# Reshaping a minibinder for a DUF3090 protein

The target is a DUF3090 domain-containing protein from an Anaerolineae bacterium.

Target sequence: MTTYAFDLKPCGRLVVGTVGPAGDRTFYLQGTQGRSVVSLVVEKQQALALATGIDELIQEIDEKFPPDYKQETPRTDLQLLDPITPRFRVGRLGLGYDPDEDLMVIFVQEMISEEEEETREPAAGRFWASREQMAGLSEQAKRVAASGRPICALCGNPIDPDGHFCPPSNGHASTKILQ

Starting binder: MEVKVKEYPDFVNILYEDPNGKYTLAIVFRDDDEEYPFSLLVVKDLDDVEWKDFPTLEEVKEKIKSLQ

The predicted pose of the binder on its target:
């Protein structure tokens, strides 16, 4: 039997978000249950892979276990709760689905260094949520990964907080409008 | 169901149904420098899981088939 450092079943909130300046953001996966808040550090690539995996699993289970017709649209605008005190950095990710409970689960395992492997086991955790919550998490993860900077409507390049040079604008002053 | 494997540039997703009807999707990040780069989440039931590393994707598929 696996010992979990945390097991949030079900999550009240489940969020992917970032903290930090453009070009130097830290990604977090955060879940809550009641007053418990668990925050983990993830990489951008892990957040995107998690979103992809969620979409693939939902596609599979929707065919076999069709969702209730009157389900609400999932929230995709949740924000990270402060203070963010990460438990660990994620090393391994996995997903599960229990058709008896109709809940999906994210399995996480701590990334530990080669030196730490000699002296301890990595921590593990679970985030349980409905497929609707997971779909919202997937959409938010993709949006957060893509929106580290707003995109200029004229040239398609990211806009820095201080502005950017925009070749289609033909030398006009930098624009800060799309932040 | 059959094991479903989808490969992406930086990772591989491995989706399978266990004998108890639970679904598992392992997200396997590629690391060409590791002797055992393919990490599988082996689920006997959702309370009893193990991460297991394999040298090849073929051995991961054989492990999953042995669970079925």
């Amino acid at each position: 039997m696996t010992t979990y450092a945390f097991d949030l079943k079900p999550c009240g909130r489940l969020v992917v978000g970032t903290v930090g300046p453009a070009g130097d953001r830290t990604f977090y996966l955060q879940g809550t249950q009641g007053r418990s808040v668990v925050s983990l550090v993830v990489e951008k690539q892990q957040a995107l892979a998690l979103a992809t995996g969620i979409d693939e699993l939902i596609q599979e289970i929707d065919e076999k276990f069709p969702p209730d017709y009157k389900q609400e649209t999932p929230r995709t605008d949740l924000q990270l709760l402060d203070p963010i005190t990460p438990r660990f950095r994620v090393g391994r990710l996995g997903l599960g689905y229990d058709p008896d409970e109709d809940l999906m689960v994210i399995f996480v395992q701590e990334m530990i260094s080669e030196e730490e492997e000699e002296t301890r086991e990595p921590a593990a955790g679970r985030f349980w949520a409905s497929r609707e919550q997971m779909a919202g998490l997937s959409e938010q993860a993709k949006r957060v990964a893509a929106s580290g900077r707003p995109i200029c409507a004229l040239c398609g390049n990211p806009i820095d907080p201080d502005g950017h040079f925009c070749p289609p604008s033909n030398g006009h002053a930098s624009t800060k409008i799309l932040q | 169901m059959e094991v479903k494997v989808k490969e992406y540039p930086d990772f591989v997703n491995i989706l399978y149904e266990d004998p108890n009807g639970k679904y598992t999707l392992a997200i396997v990040f590629r690391d060409d420098d590791e002797e055992y780069p393919f990490s599988l989440l082996v689920v006997k039931d959702l309370d009893d899981v193990e991460w297991k590393d394999f040298p090849t994707l073929e051995e991961v598929k054989e492990k999953i088939k042995s669970l079925q």

All structures and binding effects here are a model's predictions, and none has been measured.

## The helical face and its neighboring strands

The first round makes three swaps in the binder: Y to L at position 8, F to I at position 11 and F to M at position 29. The original rings cover the target's Q45, Q46, A49, T52 and E56, and Y8 hydrogen-bonds to E56. Computed binding goes down, so the starting design remains the running best. The hydrogen bond disappears, I11 reaches only target A49, and M29 finds no lasting partner. The rings probably cover this helix better.

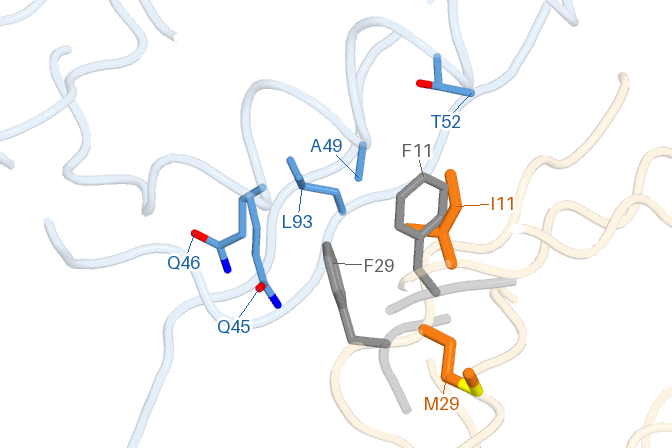
F to M at position 29 and F to I at position 11 near target Q45, Q46, A49 and T52, with old side chains gray, new ones orange and the target blue. Here and below, any dashes link polar atoms that lie close in one sampled model; only those that persist from model to model count as bonds in the text.

Next come N to D at position 13, E to R at position 17 and L to W at position 41. On the target, N13 hydrogen-bonds to E56, E17 forms a salt bridge with K64, and L41 rests on G94 and F107. The predicted effect is neutral, and the swaps are dropped. D13 and R17 now face like charges, and W41 keeps only F107. Water may screen the repulsion.

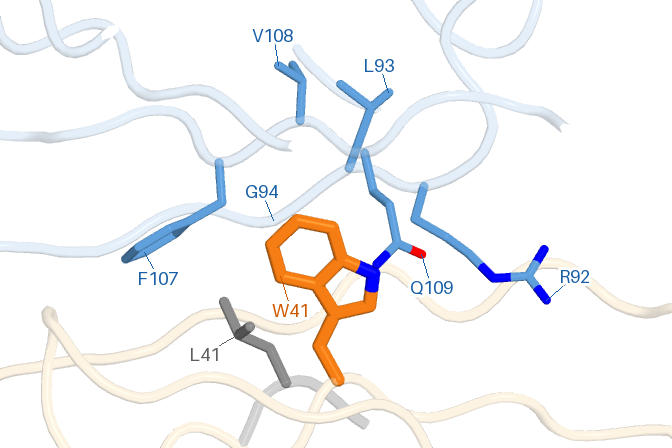
L to W at position 41, near target G94 and F107.

Round three tries K to E at position 6, which lies against target E56, and I to M at position 27, which meets target A49 and L50. Computed binding holds steady, as does the running best. E6 sits beside a like charge, while M27 also reaches target L93, G94 and L95. The effects may cancel, or both may be small.

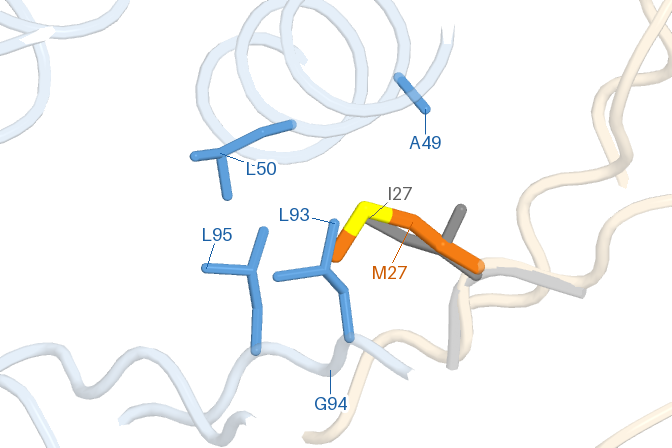
I to M at position 27, among target A49, L50, L93, G94 and L95.

A lone swap, K to Y at position 4, replaces a lysine paired with target E60. The variant is predicted to bind about as well and is set aside. The tyrosine makes no stable contact, so that salt bridge appears dispensable.

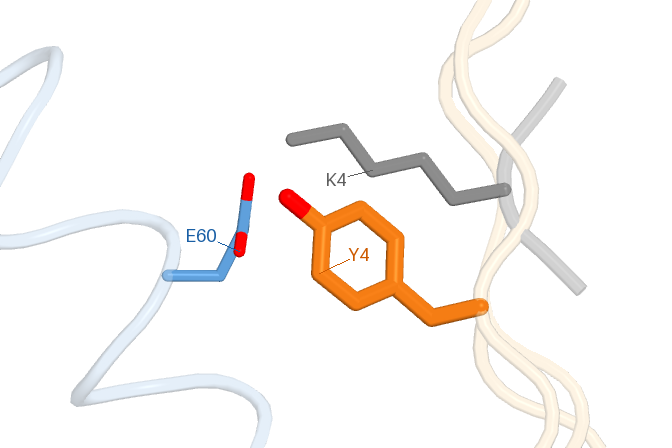
K to Y at position 4, beside target E60.

Round five combines K to A at position 4, again the partner of target E60, with D to R at position 10, a loop residue touching target Q45. The predicted effect is negative, and neither stays. A4 loses the bridge, and R10 hydrogen-bonds to target N157. Since losing the bridge is tolerated in round four, arginine is the likelier cause, though alanine may also suit a strand poorly.

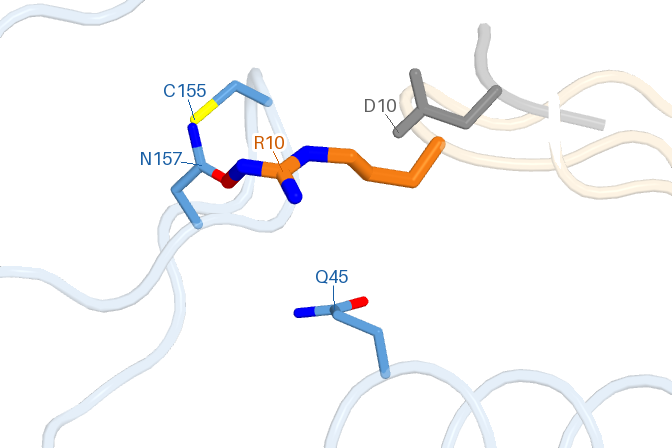
D to R at position 10, with target Q45, C155 and N157.

## The paired strand, the loop and their supports

Round six brings G to A at position 21 and L to F at position 25. G21 grazes target P99, while L25 fits against target G53 and L95 and shares a backbone hydrogen bond with L95. The pair is predicted to weaken binding greatly and is discarded. The binder can no longer be placed reliably, so there are no new contacts to read. A ring may be too bulky for the leucine's space.

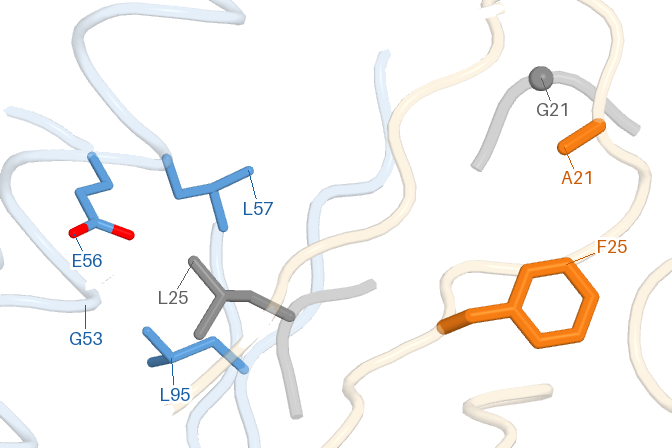
L to F at position 25 and G to A at position 21, overlaid on the earlier pose with target G53, E56, L57 and L95.

D to N at position 18 alters a strand residue with no lasting target contact. Computed binding goes up, making this the running best. N18 stays off the target too, so contacts do not explain the gain. Removing a charge might help the binder's fold or overall electrostatics.

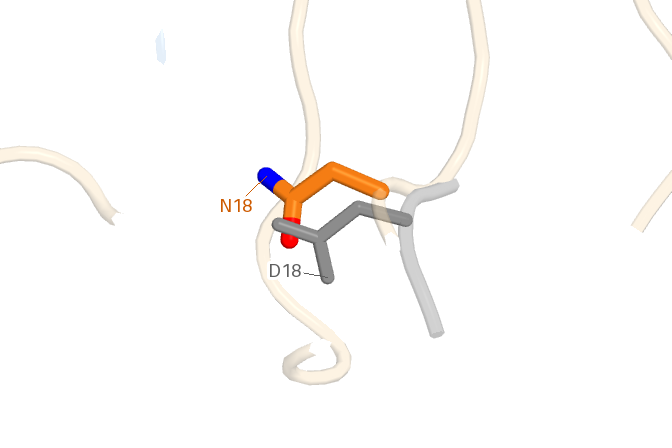
D to N at position 18, with no target residue close enough to draw.

Round eight tests L to A at position 46 and V to Y at position 49. L46 lies against target D98, F107 and W128, and V49 touches F107 and bonds through its backbone to target T2. Predicted binding is essentially unchanged, and the running best stands. A46 lets go of the target, while Y49 keeps the valine's contacts. Either the leucine is dispensable or the tyrosine compensates.

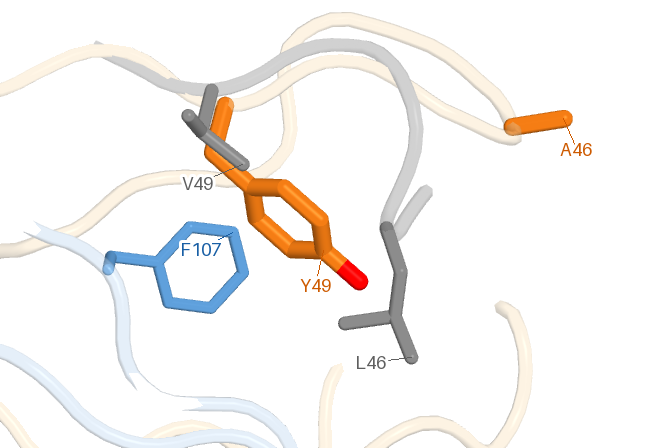
L to A at position 46 and V to Y at position 49 near target F107, with the old binder overlaid on the new pose.

K to H at position 22 arrives with D to Q at position 48. K22 forms salt bridges with target D98 and D100, and D48 leans on the target's M1. Computed binding hardly moves, and neither is kept. H22 touches target D98 and P99 without the bridges, and Q48 only brushes the target. These charge pairs seem to contribute little.

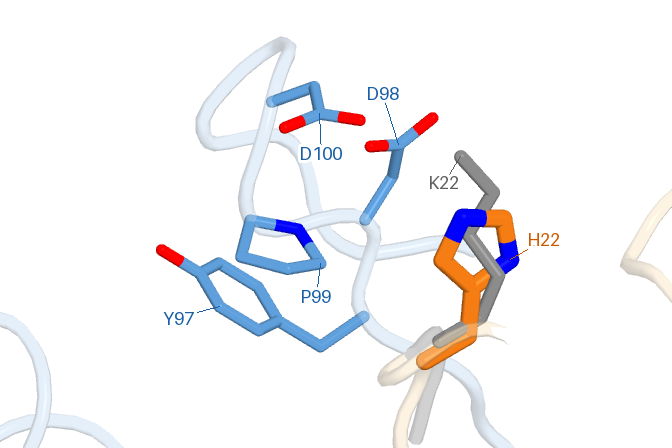
K to H at position 22, near target D98, P99 and D100.

Round ten makes V to I at position 12, which has no regular target partner, and T to V at position 24, which skims target L95 and G96. The design is predicted to bind better and becomes the running best. Neither residue gains contacts, although binder Y23 now meets target P99 and W51 meets target V108. The more hydrophobic, branched side chains may firm up the binder's sheet.

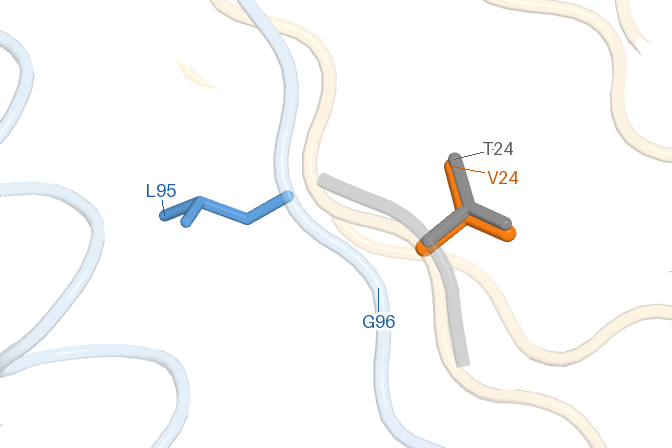
T to V at position 24, beside target L95 and G96.

Three residues without stable target contacts change next: V to S at position 28, V to A at position 43 and F to L at position 54. The predicted effect is positive, and all three join the running best. They remain off the interface, while binder K6 settles against target E56 and L46 against target Y97. A subtle adjustment of the fold is plausible, but no single swap can be credited.

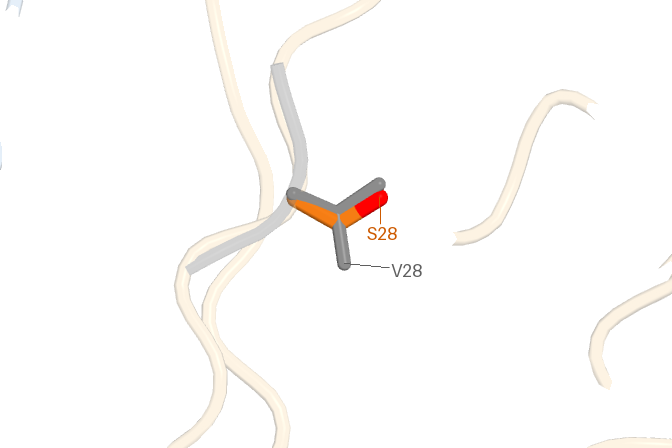
V to S at position 28, with no target residue near enough to show.

## The loop beside target R126 and W128

Round twelve combines K to R at position 22, F to Y at position 29 and L to K at position 46. On the target, K22 pairs with D98 and D100, F29 covers Q46 and A49, and L46 nestles among Y97, D98, F107 and W128. Computed binding goes down, and the swaps are dropped. R22 keeps the D98 bridge and Y29 the old packing, but K46 largely withdraws. A charged side chain probably suits that aromatic patch poorly.

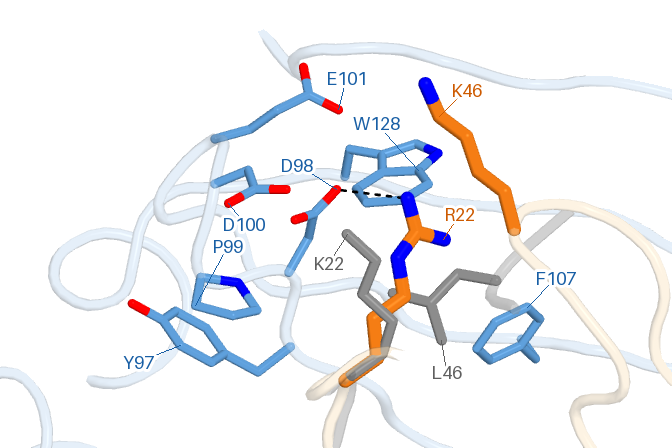
L to K at position 46 and K to R at position 22, with target Y97, D98, D100, F107 and W128.

D to Q at position 47 replaces a residue that forms a salt bridge with target R126 and a backbone hydrogen bond to target Y4. There is no clear predicted effect, so D47 stays. Glutamine keeps only the backbone bond, suggesting another optional salt bridge.

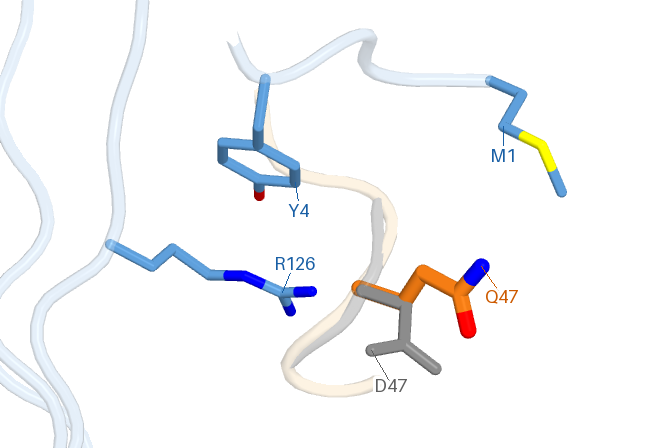
D to Q at position 47, near target M1, Y4 and R126.

Round fourteen pairs G to A at position 21, at the edge of target P99, with L to F at position 46, in the target's aromatic patch. Computed binding stays level, and the running best is retained. A21 still grazes P99, while F46 adds target G96 and V105 and leaves D98. Alanine's apparent harmlessness here points to F25 as the likely problem in round six.

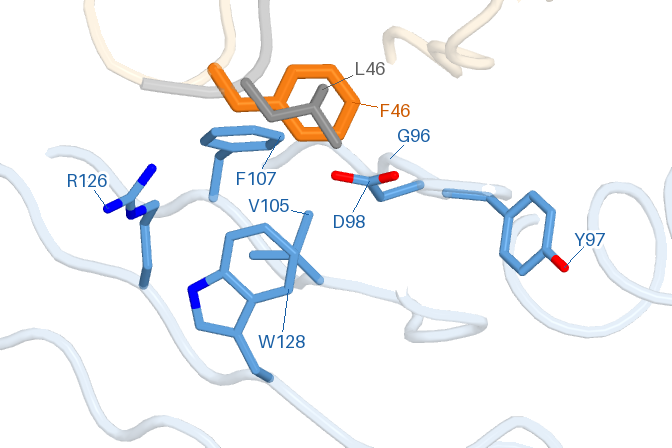
L to F at position 46, among target G96, Y97, V105, F107 and W128.

## Across the target's helix and sheet

Next are K to I at position 6, E to F at position 17 and I to Q at position 27. K6 touches target E56, E17 just reaches target K64, and I27 rests on target A49. This variant is predicted to bind far worse and is discarded. I6 keeps E56 and F17 meets target K64 and F65, but Q27 leaves A49, and binder Y23 loses its hydrogen bond to K64. Polar glutamine may be costly in a hydrophobic spot, and F17 may disturb Y23.

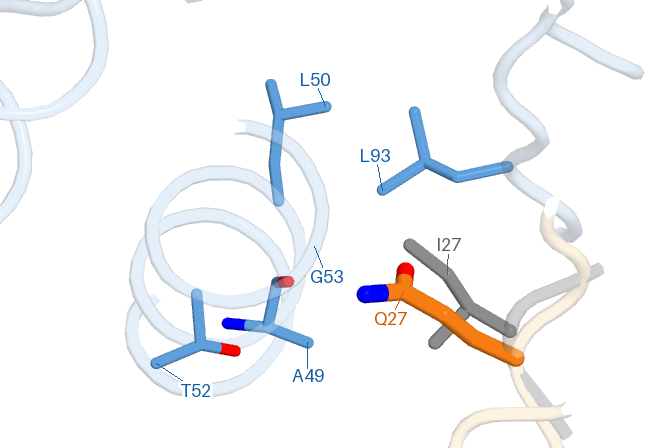
I to Q at position 27, near target A49, L50 and L93.

Round sixteen repeats K to I at position 6 and I to Q at position 27, adding L to V at position 15, where leucine touches target E60. The set is predicted to weaken binding, less severely this time, and is not kept. V15 falls short of E60, while Q27 touches target A49 and hydrogen-bonds to its backbone. That bond may not repay the cost of burying an amide, although neither round separates Q27 from I6.

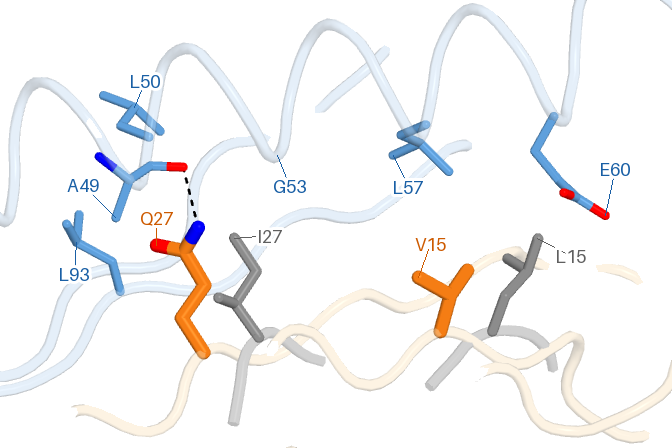
I to Q at position 27 and L to V at position 15, with target A49, L50, L57 and E60.

Round seventeen makes Y to N at position 8, L to Y at position 41 and L to V at position 46. Y8 covers target T52 and bonds to E56, L41 meets target G94 and F107, and L46 occupies the aromatic patch. Computed binding goes down sharply, leaving the running best in place. N8 scarcely reaches the helix, and V46 packs only against target W128, though Y41 gains a hydrogen bond to the backbone of target L95. Because alanine at 46 and tryptophan at 41 are tolerated in other combinations, losing Y8 is the leading suspect.

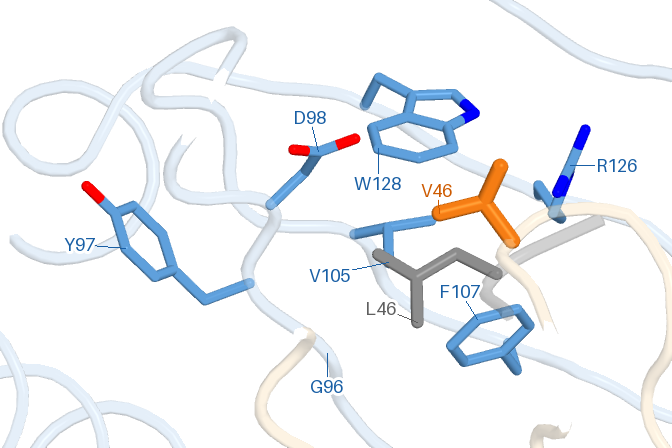
L to V at position 46, near target Y97, F107, R126 and W128.

## The interface as a whole

The overall best is the design from round eleven, predicted to bind far better than the start. It carries I12, N18, V24, S28, A43 and L54.

Final binder: MEVKVKEYPDFINILYENPNGKYVLAISFRDDDEEYPFSLLVAKDLDDVEWKDLPTLEEVKEKIKSLQ

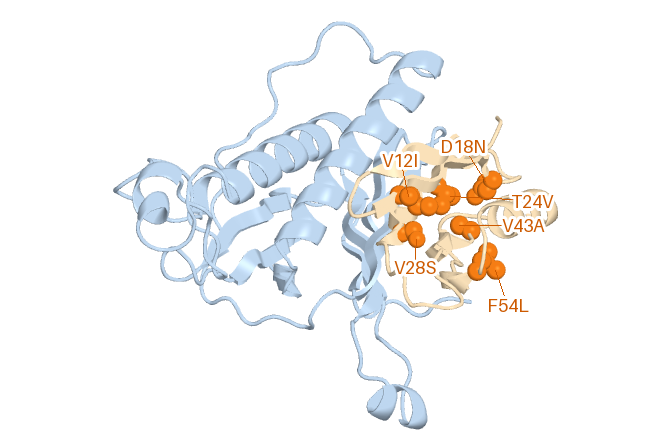
The final complex, with the target pale blue, the binder pale orange and side chains that differ from the start as orange spheres.

The predictions favor a binder strand whose Y23 and L25 pair backbone to backbone with target Y97 and L95. They favor leucine over a ring at 25, a hydrophobic side chain such as isoleucine or methionine at 27, and aromatics at 8, 11 and 29 along the target's helix. Binder L41, L46 and W51 cover the target's sheet, with room for a larger hydrophobic residue at 41 or 46. Most of these preferences are inferred from combined swaps.

The salt bridges tested appear optional, and extra contacts alone do not assure better computed binding. Every predicted gain comes from positions that touch the target lightly or not at all. The predictions therefore favor tuning those supporting positions while preserving the hydrophobic face, and avoiding extra bulk at 25, a polar residue at 27, lysine at 46, arginine at 10 and the loss of the ring at 8.